The site considered here, on an Fe-S oxidoreductase from Pseudomonadota, posed a problem of mixed chemistry. Loops rich in cysteine and proline lay beside helices bearing both charged and aliphatic side chains, so a binder had to cover nonpolar surface while compensating any polar groups it removed from water.

The target sequence was: MNNTAKLAKIDALLSGLPTFQCKEGCYDCCGPVQLSRLEYMRCIQASGRTAKDIKRQMQNNLKQGIYTCPLLDVETKQCAVYAVRPAICRLFGVVKGELLCPHGYAPESAALLSDEQAREILRKVEELGK

The starting binder, a 126-residue nanobody, was: EVQLVESGGGLVQPGGSLRLSCAASGRDLSLSPMAWYRQAPGKGRELVAGINEFEVDEYADSVKGRFTISRDNAKNTLYLQMNSLRPEDTAVYYCAAADGLYKYTGRPKESDYDYWGQGTLVTVSS

In silico complex, binder last:
């Protein structure tokens, strides 16, 4: 199965997840997170940046005690690769347990996922994204 | 299952060098946060060096400039090059990796690492 087909399967796993409106101006959840290899490659490609450039920005951030994801657009305060956000970022705030928004923001109309449901999605994404 | 196996520990004199290896199996851990921790007798486990999904490394102040973390993604192996070793570096060194299934933002804490090796002993003594 080629990478385009694997990414399509990953996106299908995420397609039914609820969305919600976050706290205005907040990016507290935007930090370094683990990705499947395929998700990482897609994010880098979509960013239009090189891996070297991203590493340099993260190094500079860490020197200042800042752990914000280097793919956050500092001017807009939004993810620069929002359209291809990894599963872990897409799940944040829509899971009852460990991935709750610390500010209490949640979907208005959709049932939250259990931790077990979220773990199963992440396991499948990891397998597909090898 | 993911397994982490450390090697390269041993007895070395002050000022000497050692290179630790951590062979990972069961999953490709490139782009996973990985780290070296150490535990001296009678002390808690402490971070020595970490590398994140963006290949950015960081170090405890006590080892900065003397130790270098690196990894070889083709071999799924993490390394710690330890130079200018001191008696206070004596400890059991552990390799750790996060599996990425549940992470909140920020620097990985010790509790965020899901897989741990059995440790390799480094003794720095004359």
């Amino acid at each position: 199965m080629n990478n385009t087909a694997k990414l399509a399967k990953i996106d299908a796993l995420l397609s039914g997840l609820p969305t919600f409106q976050c706290k205005e101006g907040c990016y507290d959840c935007c930090g370094p997170v683990q990705l499947s290899r395929l998700e990482y490659m897609r994010c880098i490609q979509a960013s239009g940046r090189t891996a070297k450039d991203i590493k340099r920005q993260m190094q500079n951030n860490l020197k200042q005690g800042i752990y914000t994801c280097p793919l956050l657009d500092v001017e807009t305060k939004q993810c620069a690769v929002y359209a291809v956000r990894p599963a872990i970022c897409r799940l944040f705030g829509v899971v009852k347990g460990e991935l709750l928004c610390p500010h209490g923001y949640a979907p208005e109309s959709a049932a939250l996922l259990s931790d077990e449901q979220a773990r199963e999605i992440l396991r499948k994404v990891e397998e597909l994204g090898k | 299952e993911v397994q982490l196996v450390e090697s390269g520990g041993g007895l070395v004199q002050p000022g000497g060098s050692l290179r630790l290896s951590c062979a990972a199996s069961g999953r490709d851990l490139s782009l996973s946060p990985m780290a070296w921790y150490r535990q001296a007798p009678g002390k808690g486990r402490e971070l020595v060096a970490g590398i994140n999904e963006f290949e950015v490394d960081e170090y405890a102040d006590s080892v900065k400039g003397r130790f270098t973390i690196s990894r070889d993604n083709a071999k799924n192996t993490l390394y710690l090059q330890m130079n200018s070793l001191r008696p206070e570096d004596t400890a059991v060194y552990y390799c750790a990796a996060a599996d990425g299934l549940y992470k909140y933002t920020g620097r990985p804490k010790e509790s965020d690492y899901d897989y741990w090796g059995q440790g390799t002993l480094v003794t720095v003594s004359s």

Both chains were numbered sequentially, without an antibody numbering scheme. All structures and effects on binding were computed rather than measured. Each variant was compared with the parent sequence, meaning the best design up to that point. The starting nanobody could not be placed reliably on the target, so the contacts of its residues were unknown.

## Variant 1: E53→F

E53→F replaced an acidic side chain in the binder's CDR2 with an aromatic ring. The predicted effect was neutral for binding, and the edit was not kept. The binder's position remained uncertain, suggesting that trading charge for hydrophobic bulk was insufficient here.

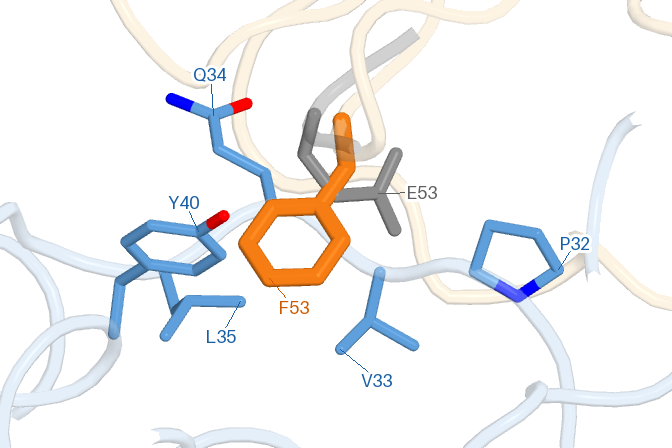
E53→F is shown near target P32, V33, Q34, L35 and Y40, with the old side chain gray, the new one orange and target residues blue. Each close-up shows one of several predicted models, with close polar atoms joined by dashes; the text goes by what most predictions agree on, which may be fewer bonds.

## Variant 2: E53→F and K103→N

The same edit was paired with K103→N, which exchanged a CDR3 lysine for a shorter, neutral amide. Benchmarked against the parent sequence, this variant ranked lower for predicted binding. No dependable contacts emerged, but the neutrality of E53→F alone pointed to K103→N as the likely cause.

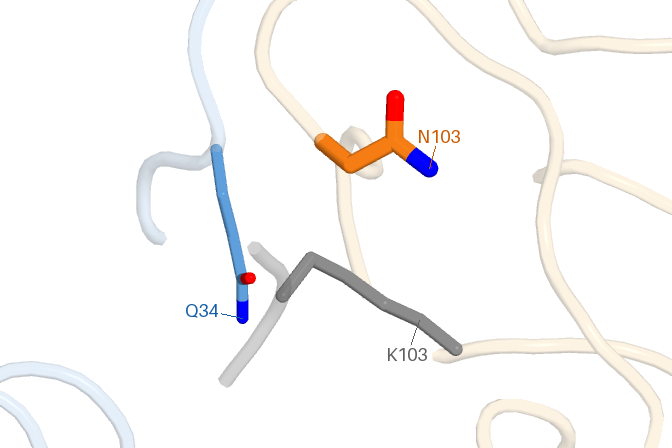
K103→N is shown with target Q34.

## Variant 3: R107→Y

R107→Y substituted a phenol ring for a positively charged group in CDR3. Carrying this edit, the modelled complex appeared less stable than that of the parent sequence. Its geometry was too uncertain to supply a reason.

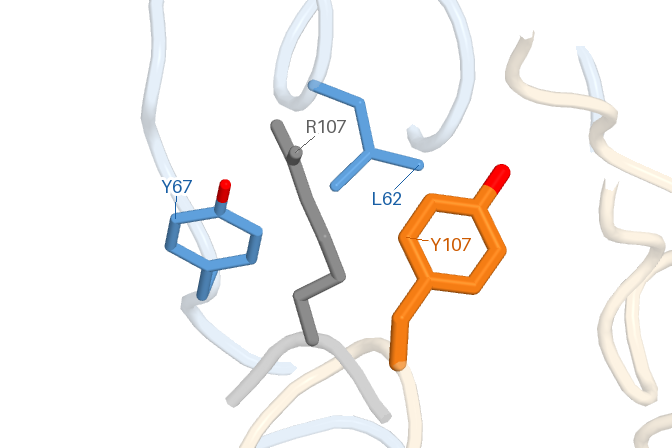
R107→Y is shown with target L62 and Y67.

## Variant 4: F54→V and L101→Y

F54→V removed an aromatic ring from CDR2, while L101→Y added one to CDR3. With both in place, predicted binding fell. The loss could not be assigned to either edit or traced to a contact.

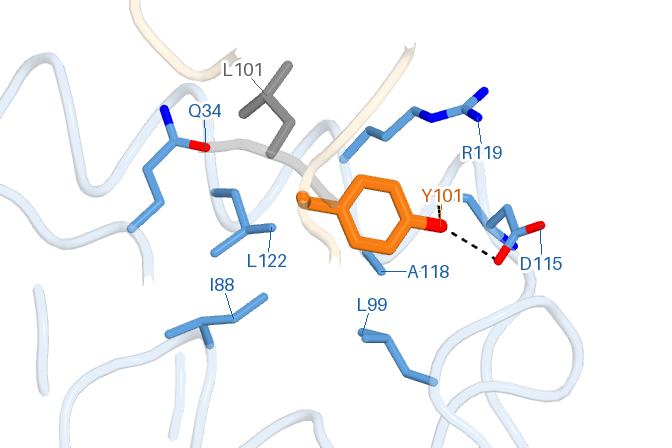
L101→Y is shown among target I88, L99, D115, A118, R119 and L122.

## Variant 5: E53→S and K103→A

E53→S and K103→A replaced oppositely charged residues in CDR2 and CDR3 with small, neutral ones. With these edits on the binder, computed binding was down relative to the parent sequence. The interface stayed undefined, and this comparison alone could not separate their effects.

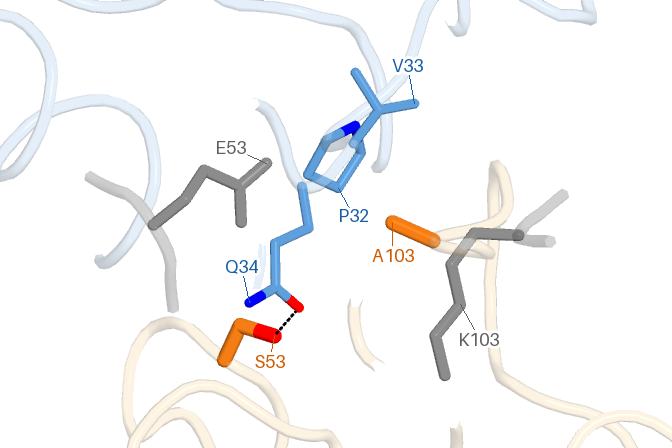
E53→S and K103→A are shown with target P32, V33 and Q34.

## Variant 6: P33→A and Y102→F

P33→A lifted a backbone constraint in CDR1, and Y102→F deleted a hydroxyl in CDR3. Introduced together, they were a predicted setback for binding. Greater flexibility or a lost polar group might have contributed, but no reliable structure supported either reading.

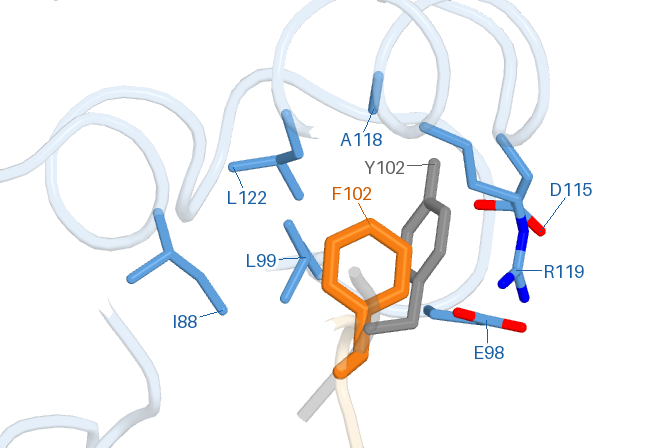
Y102→F is shown among target I88, E98, L99, D115, A118, R119 and L122.

## Variant 7: G106→A

G106→A added a methyl group to a CDR3 glycine. Its computed effect on binding was neutral, and glycine was retained. The nanobody still had no well-defined position.

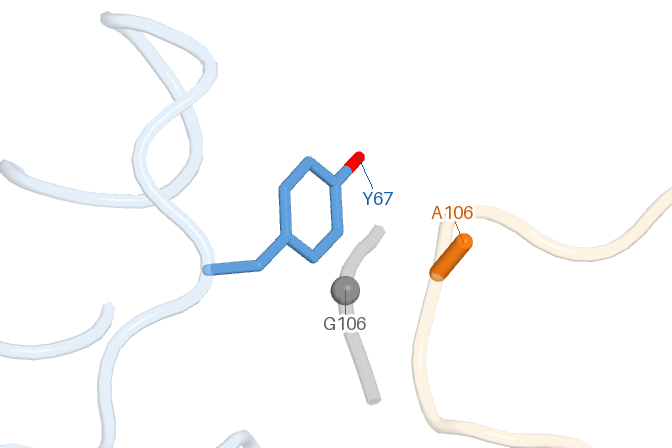
G106→A is shown with target Y67.

## Variant 8: S32→D and E58→D

S32→D introduced a negative charge into CDR1, and E58→D shortened an acidic side chain in CDR2. Against the parent sequence, the variant ranked lower for predicted binding. There were no trustworthy contacts from which to apportion the decline.

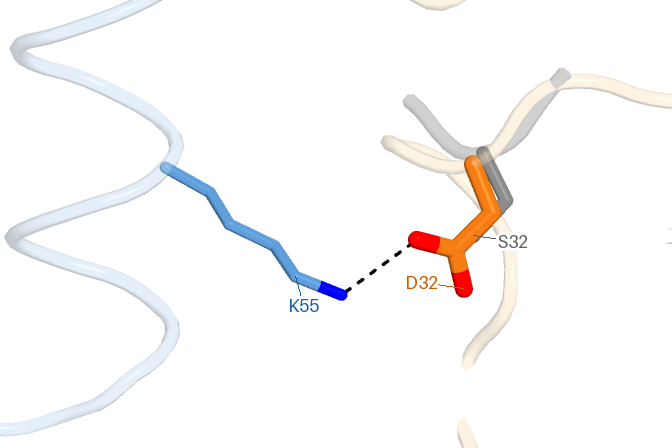
S32→D is shown with target K55.

## Variant 9: V56→Q

V56→Q exchanged a compact hydrophobic residue in CDR2 for a longer, polar one. The complex carrying it was predicted to be less stable than that of the parent sequence. This suggested a preference for nonpolar character, although the interface remained unresolved.

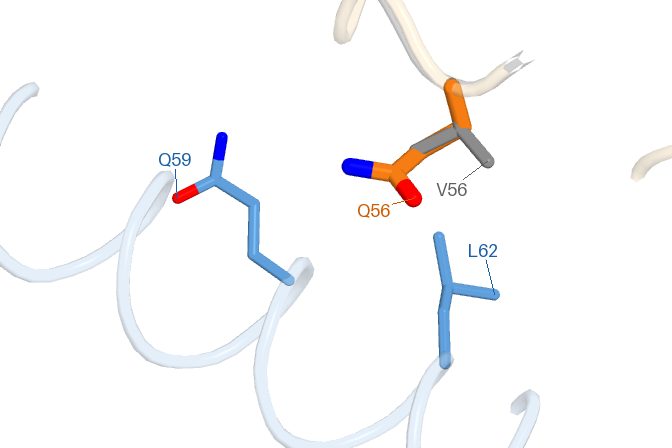
V56→Q is shown with target Q59 and L62.

## Variant 10: F54→V and E55→A

F54→V and E55→A trimmed adjacent CDR2 side chains, removing a ring and a charge. With the pair in place, modelled binding fell, again without a settled geometry. F54→V had now appeared in two unfavorable variants, but neither isolated it.

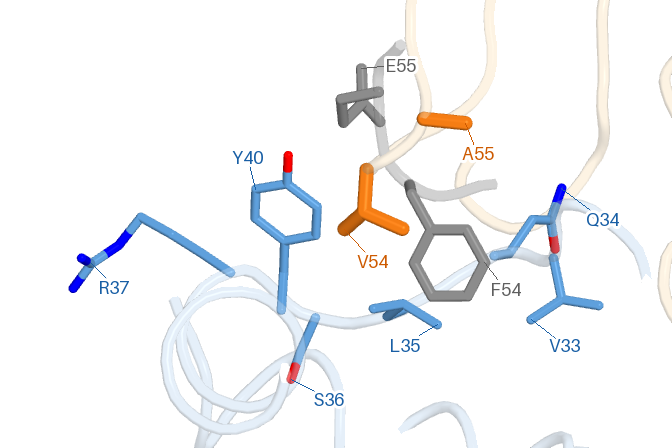
F54→V and E55→A are shown with target V33 through R37 and Y40.

## Variant 11: G100→L

G100→L replaced a flexible CDR3 glycine with a branched hydrophobic residue. With leucine on the binder, predicted binding was down against the parent sequence. The uncertain placement left the result unexplained.

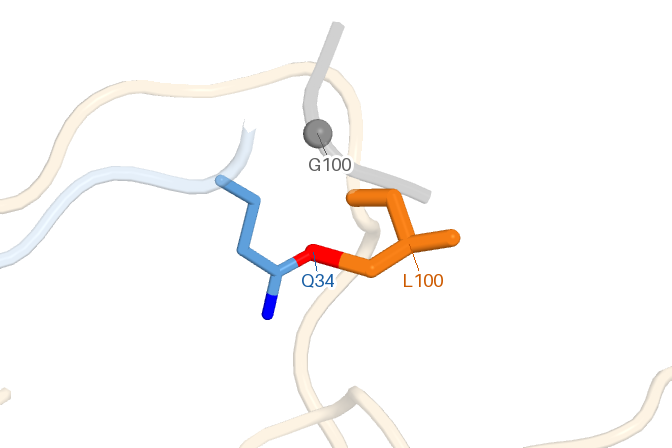
G100→L is shown with target Q34.

## Variant 12: R27→Y and S32→T

In CDR1, R27→Y exchanged a positive charge for an aromatic ring, and S32→T added a methyl group. Together they were a setback for computed binding. Neither could be singled out, and no credible interface formed.

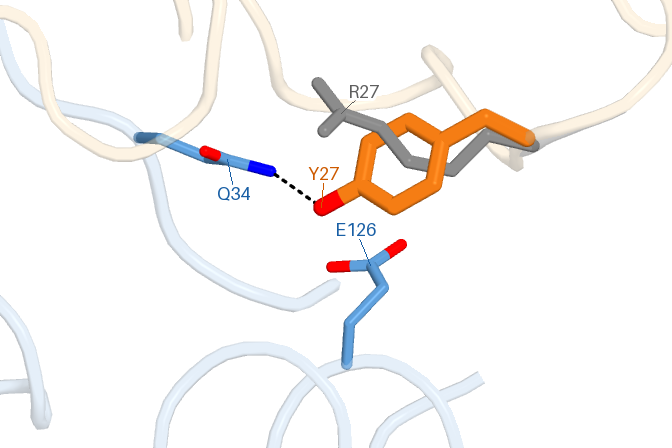
R27→Y is shown with target Q34 and E126.

## Variant 13: E53→S

E53→S was made alone in the starting sequence, where this CDR2 glutamate had no assignable contacts. The predicted effect was favorable for binding, and the variant became the parent sequence.

The nanobody now adopted a defined position, with its S53 hydrogen bonding to the backbone of target P32 and V33. A small hydroxyl could plausibly approach this loop and donate a hydrogen bond, which neither a carboxylate nor a phenyl ring could do. The result also implicated K103→A in the decline of variant 5.

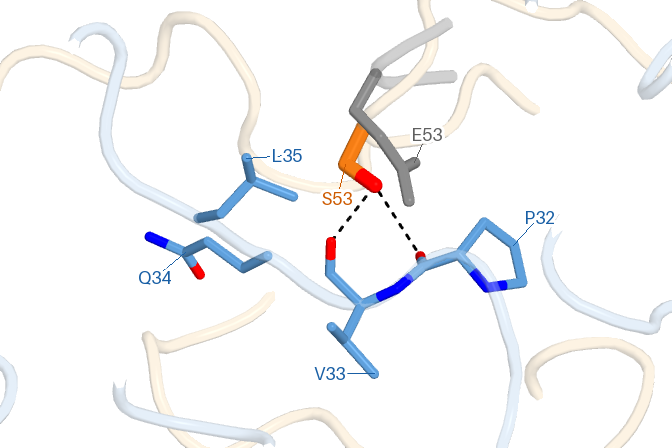
E53→S is shown with target P32, V33, Q34 and L35.

## Variant 14: Y104→S

Y104→S removed a CDR3 ring that made no persistent target contact in the new parent sequence. The variant ranked about equally for predicted binding and was not carried forward. The serine only grazed target C29 through P32, and binder S53 lost its hydrogen bond to target P32. Neither that bond nor the ring seemed essential in this setting.

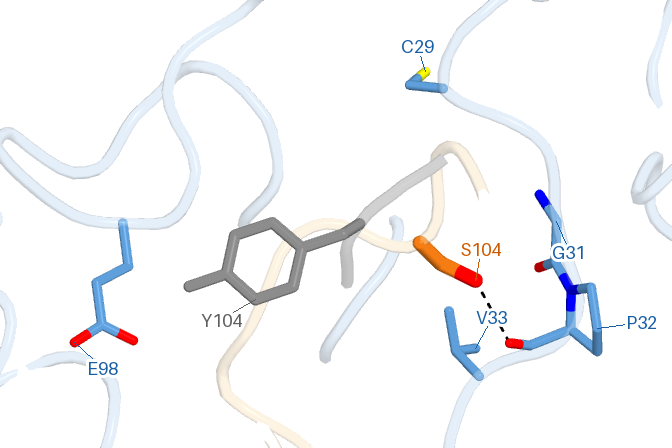
Y104→S is shown with target C29, G31, P32, V33 and E98.

## Variant 15: T105→K

T105→K placed a long, basic side chain at another CDR3 position lacking a consistent contact. The modelled complex appeared as stable as that of the parent sequence, so threonine stayed.

The lysine hydrogen bonded to the backbone of target C29 and lay against C29, V33 and F92. Binder Y102 gained contact with target D115 and R119, while binder S53 lost its bond to target P32. The cost of ordering and desolvating a lysine may have offset the added contacts.

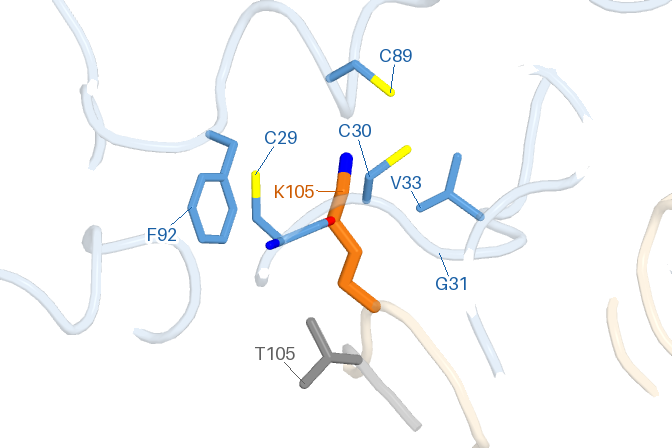
T105→K is shown with target C29, C30, G31, V33, C89 and F92.

## Variant 16: F54→V

F54→V shrank a CDR2 side chain that nestled among target P32, Y40, I54, C69, P70 and L71. With valine in place, predicted binding fell sharply, and the edit was discarded. The binder could no longer be placed reliably. Valine was probably too short to fill this largely hydrophobic pocket, implying that the phenyl ring anchored the complex.

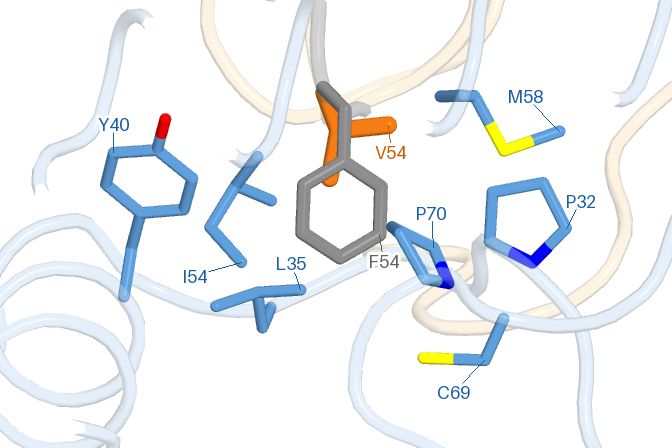
F54→V is shown among target P32, L35, Y40, I54, M58, C69 and P70.

## Variant 17: G100→L

G100→L was made in the parent sequence containing S53, where the backbone of this CDR3 glycine hydrogen bonded to target Q34. Predicted binding was up by a large margin, and the variant became the parent sequence.

Leucine preserved the backbone bond and added packing against target L122 and R123. Binder L101 shifted from target L122 to A118, binder Y102 met target V33, and binder K103 hydrogen bonded to the backbone of the target's own L100. Hydrogen bonds from binder S32 to target Q34 and from binder S53 to target P32 were lost.

Burial of nonpolar helix surface was a likely source of the gain. The same edit had been unfavorable in variant 11, which differed only in retaining E53, so leucine apparently helped only once S53 had seated the binder.

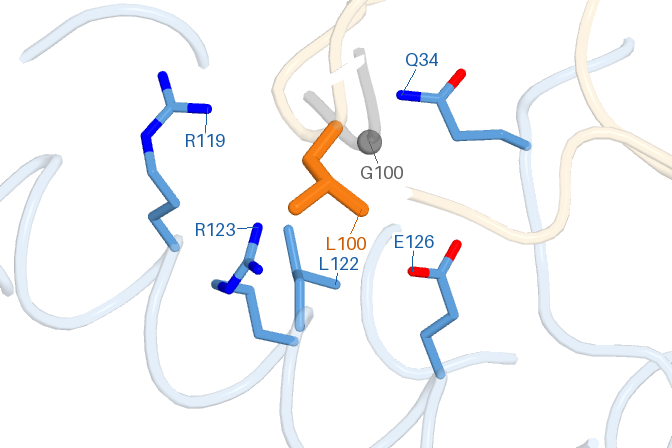
G100→L is shown with target Q34, R119, L122, R123 and E126.

## Variant 18: A98→P and D99→S

A98→P and D99→S altered neighboring CDR3 residues. The alanine had no lasting target contact, whereas the aspartate formed a salt bridge with target R119 and, through its backbone, a hydrogen bond to target Q34. Introduced into this binder, the pair was a predicted improvement for binding, and both edits were kept.

P98 likewise made no regular contact, and S99 merely brushed target Q34. The backbone of binder D28 gained a hydrogen bond to target E126, while binder E58 lost its bond to target Y67. These contacts did not readily explain the gain. Proline may have stiffened the loop in a suitable shape, but neither edit was tested alone.

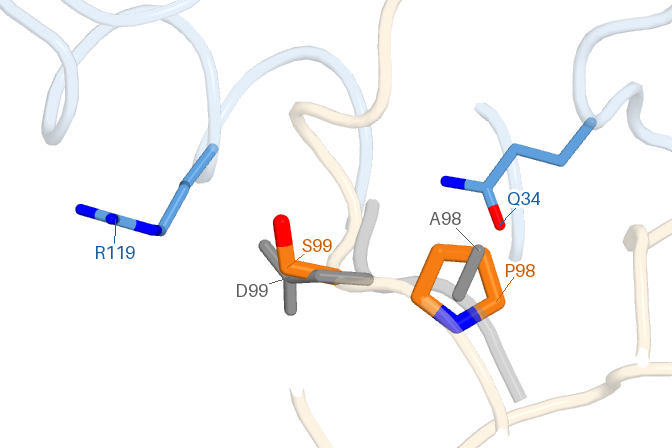
A98→P and D99→S are shown with target Q34 and R119.

## The resulting design and the target's preferences

The best design combined E53→S, A98→P, D99→S and G100→L. It ranked far above the start for predicted binding, and its interface was modelled with confidence.

Its sequence was: EVQLVESGGGLVQPGGSLRLSCAASGRDLSLSPMAWYRQAPGKGRELVAGINSFEVDEYADSVKGRFTISRDNAKNTLYLQMNSLRPEDTAVYYCAAPSLLYKYTGRPKESDYDYWGQGTLVTVSS

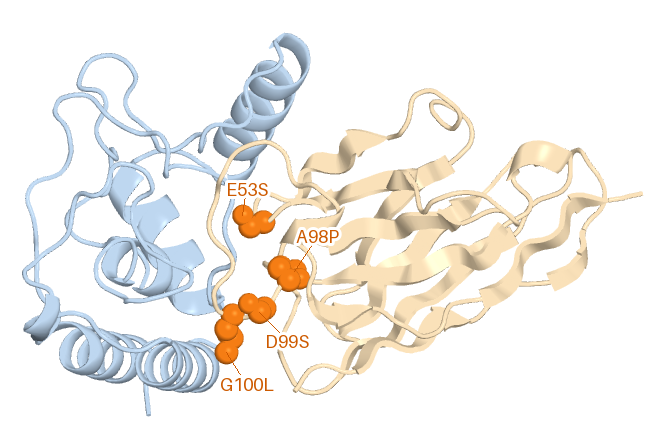
The whole final complex is shown with the target pale blue, the binder pale orange and the side chains that differ from the start as orange spheres.

In CDR2, the predictions favored a small hydrogen-bond donor beside a large aromatic residue. Binder S53 engaged the backbone of target V33, while binder F54 filled the pocket lined by target P32, Y40, I54, M58, C69, P70 and L71. Binder V56, preferred over glutamine in the starting sequence, rested on the target helix from K55 to L62.

In CDR3, they favored leucine at position 100, against target L122, provided S53 was present. Binder L101 extended this packing toward target L99, A118 and R119. Lysine was preferred at binder position 103, probably because it could both lie along target F92 and L99 and reach the backbone of target E98 and L100.

Other contacts were less well tested. In CDR1, R27 formed a salt bridge with target E126, and binder L31 paired its backbone with that of target L35. Binder R107 lay on target Y67, and binder Y104 now covered target D28 through P32 and Y67, although its ring had been dispensable earlier.

The predictions argued against glutamate or phenylalanine in place of binder S53, against shrinking F54, and against shortening and neutralizing K103. Extra contacts from a lysine at position 105 brought no advantage. Overall, they favored hydrogen bonds to the target's loop backbone, flanked by an aromatic ring in its pocket and aliphatic packing on its helices.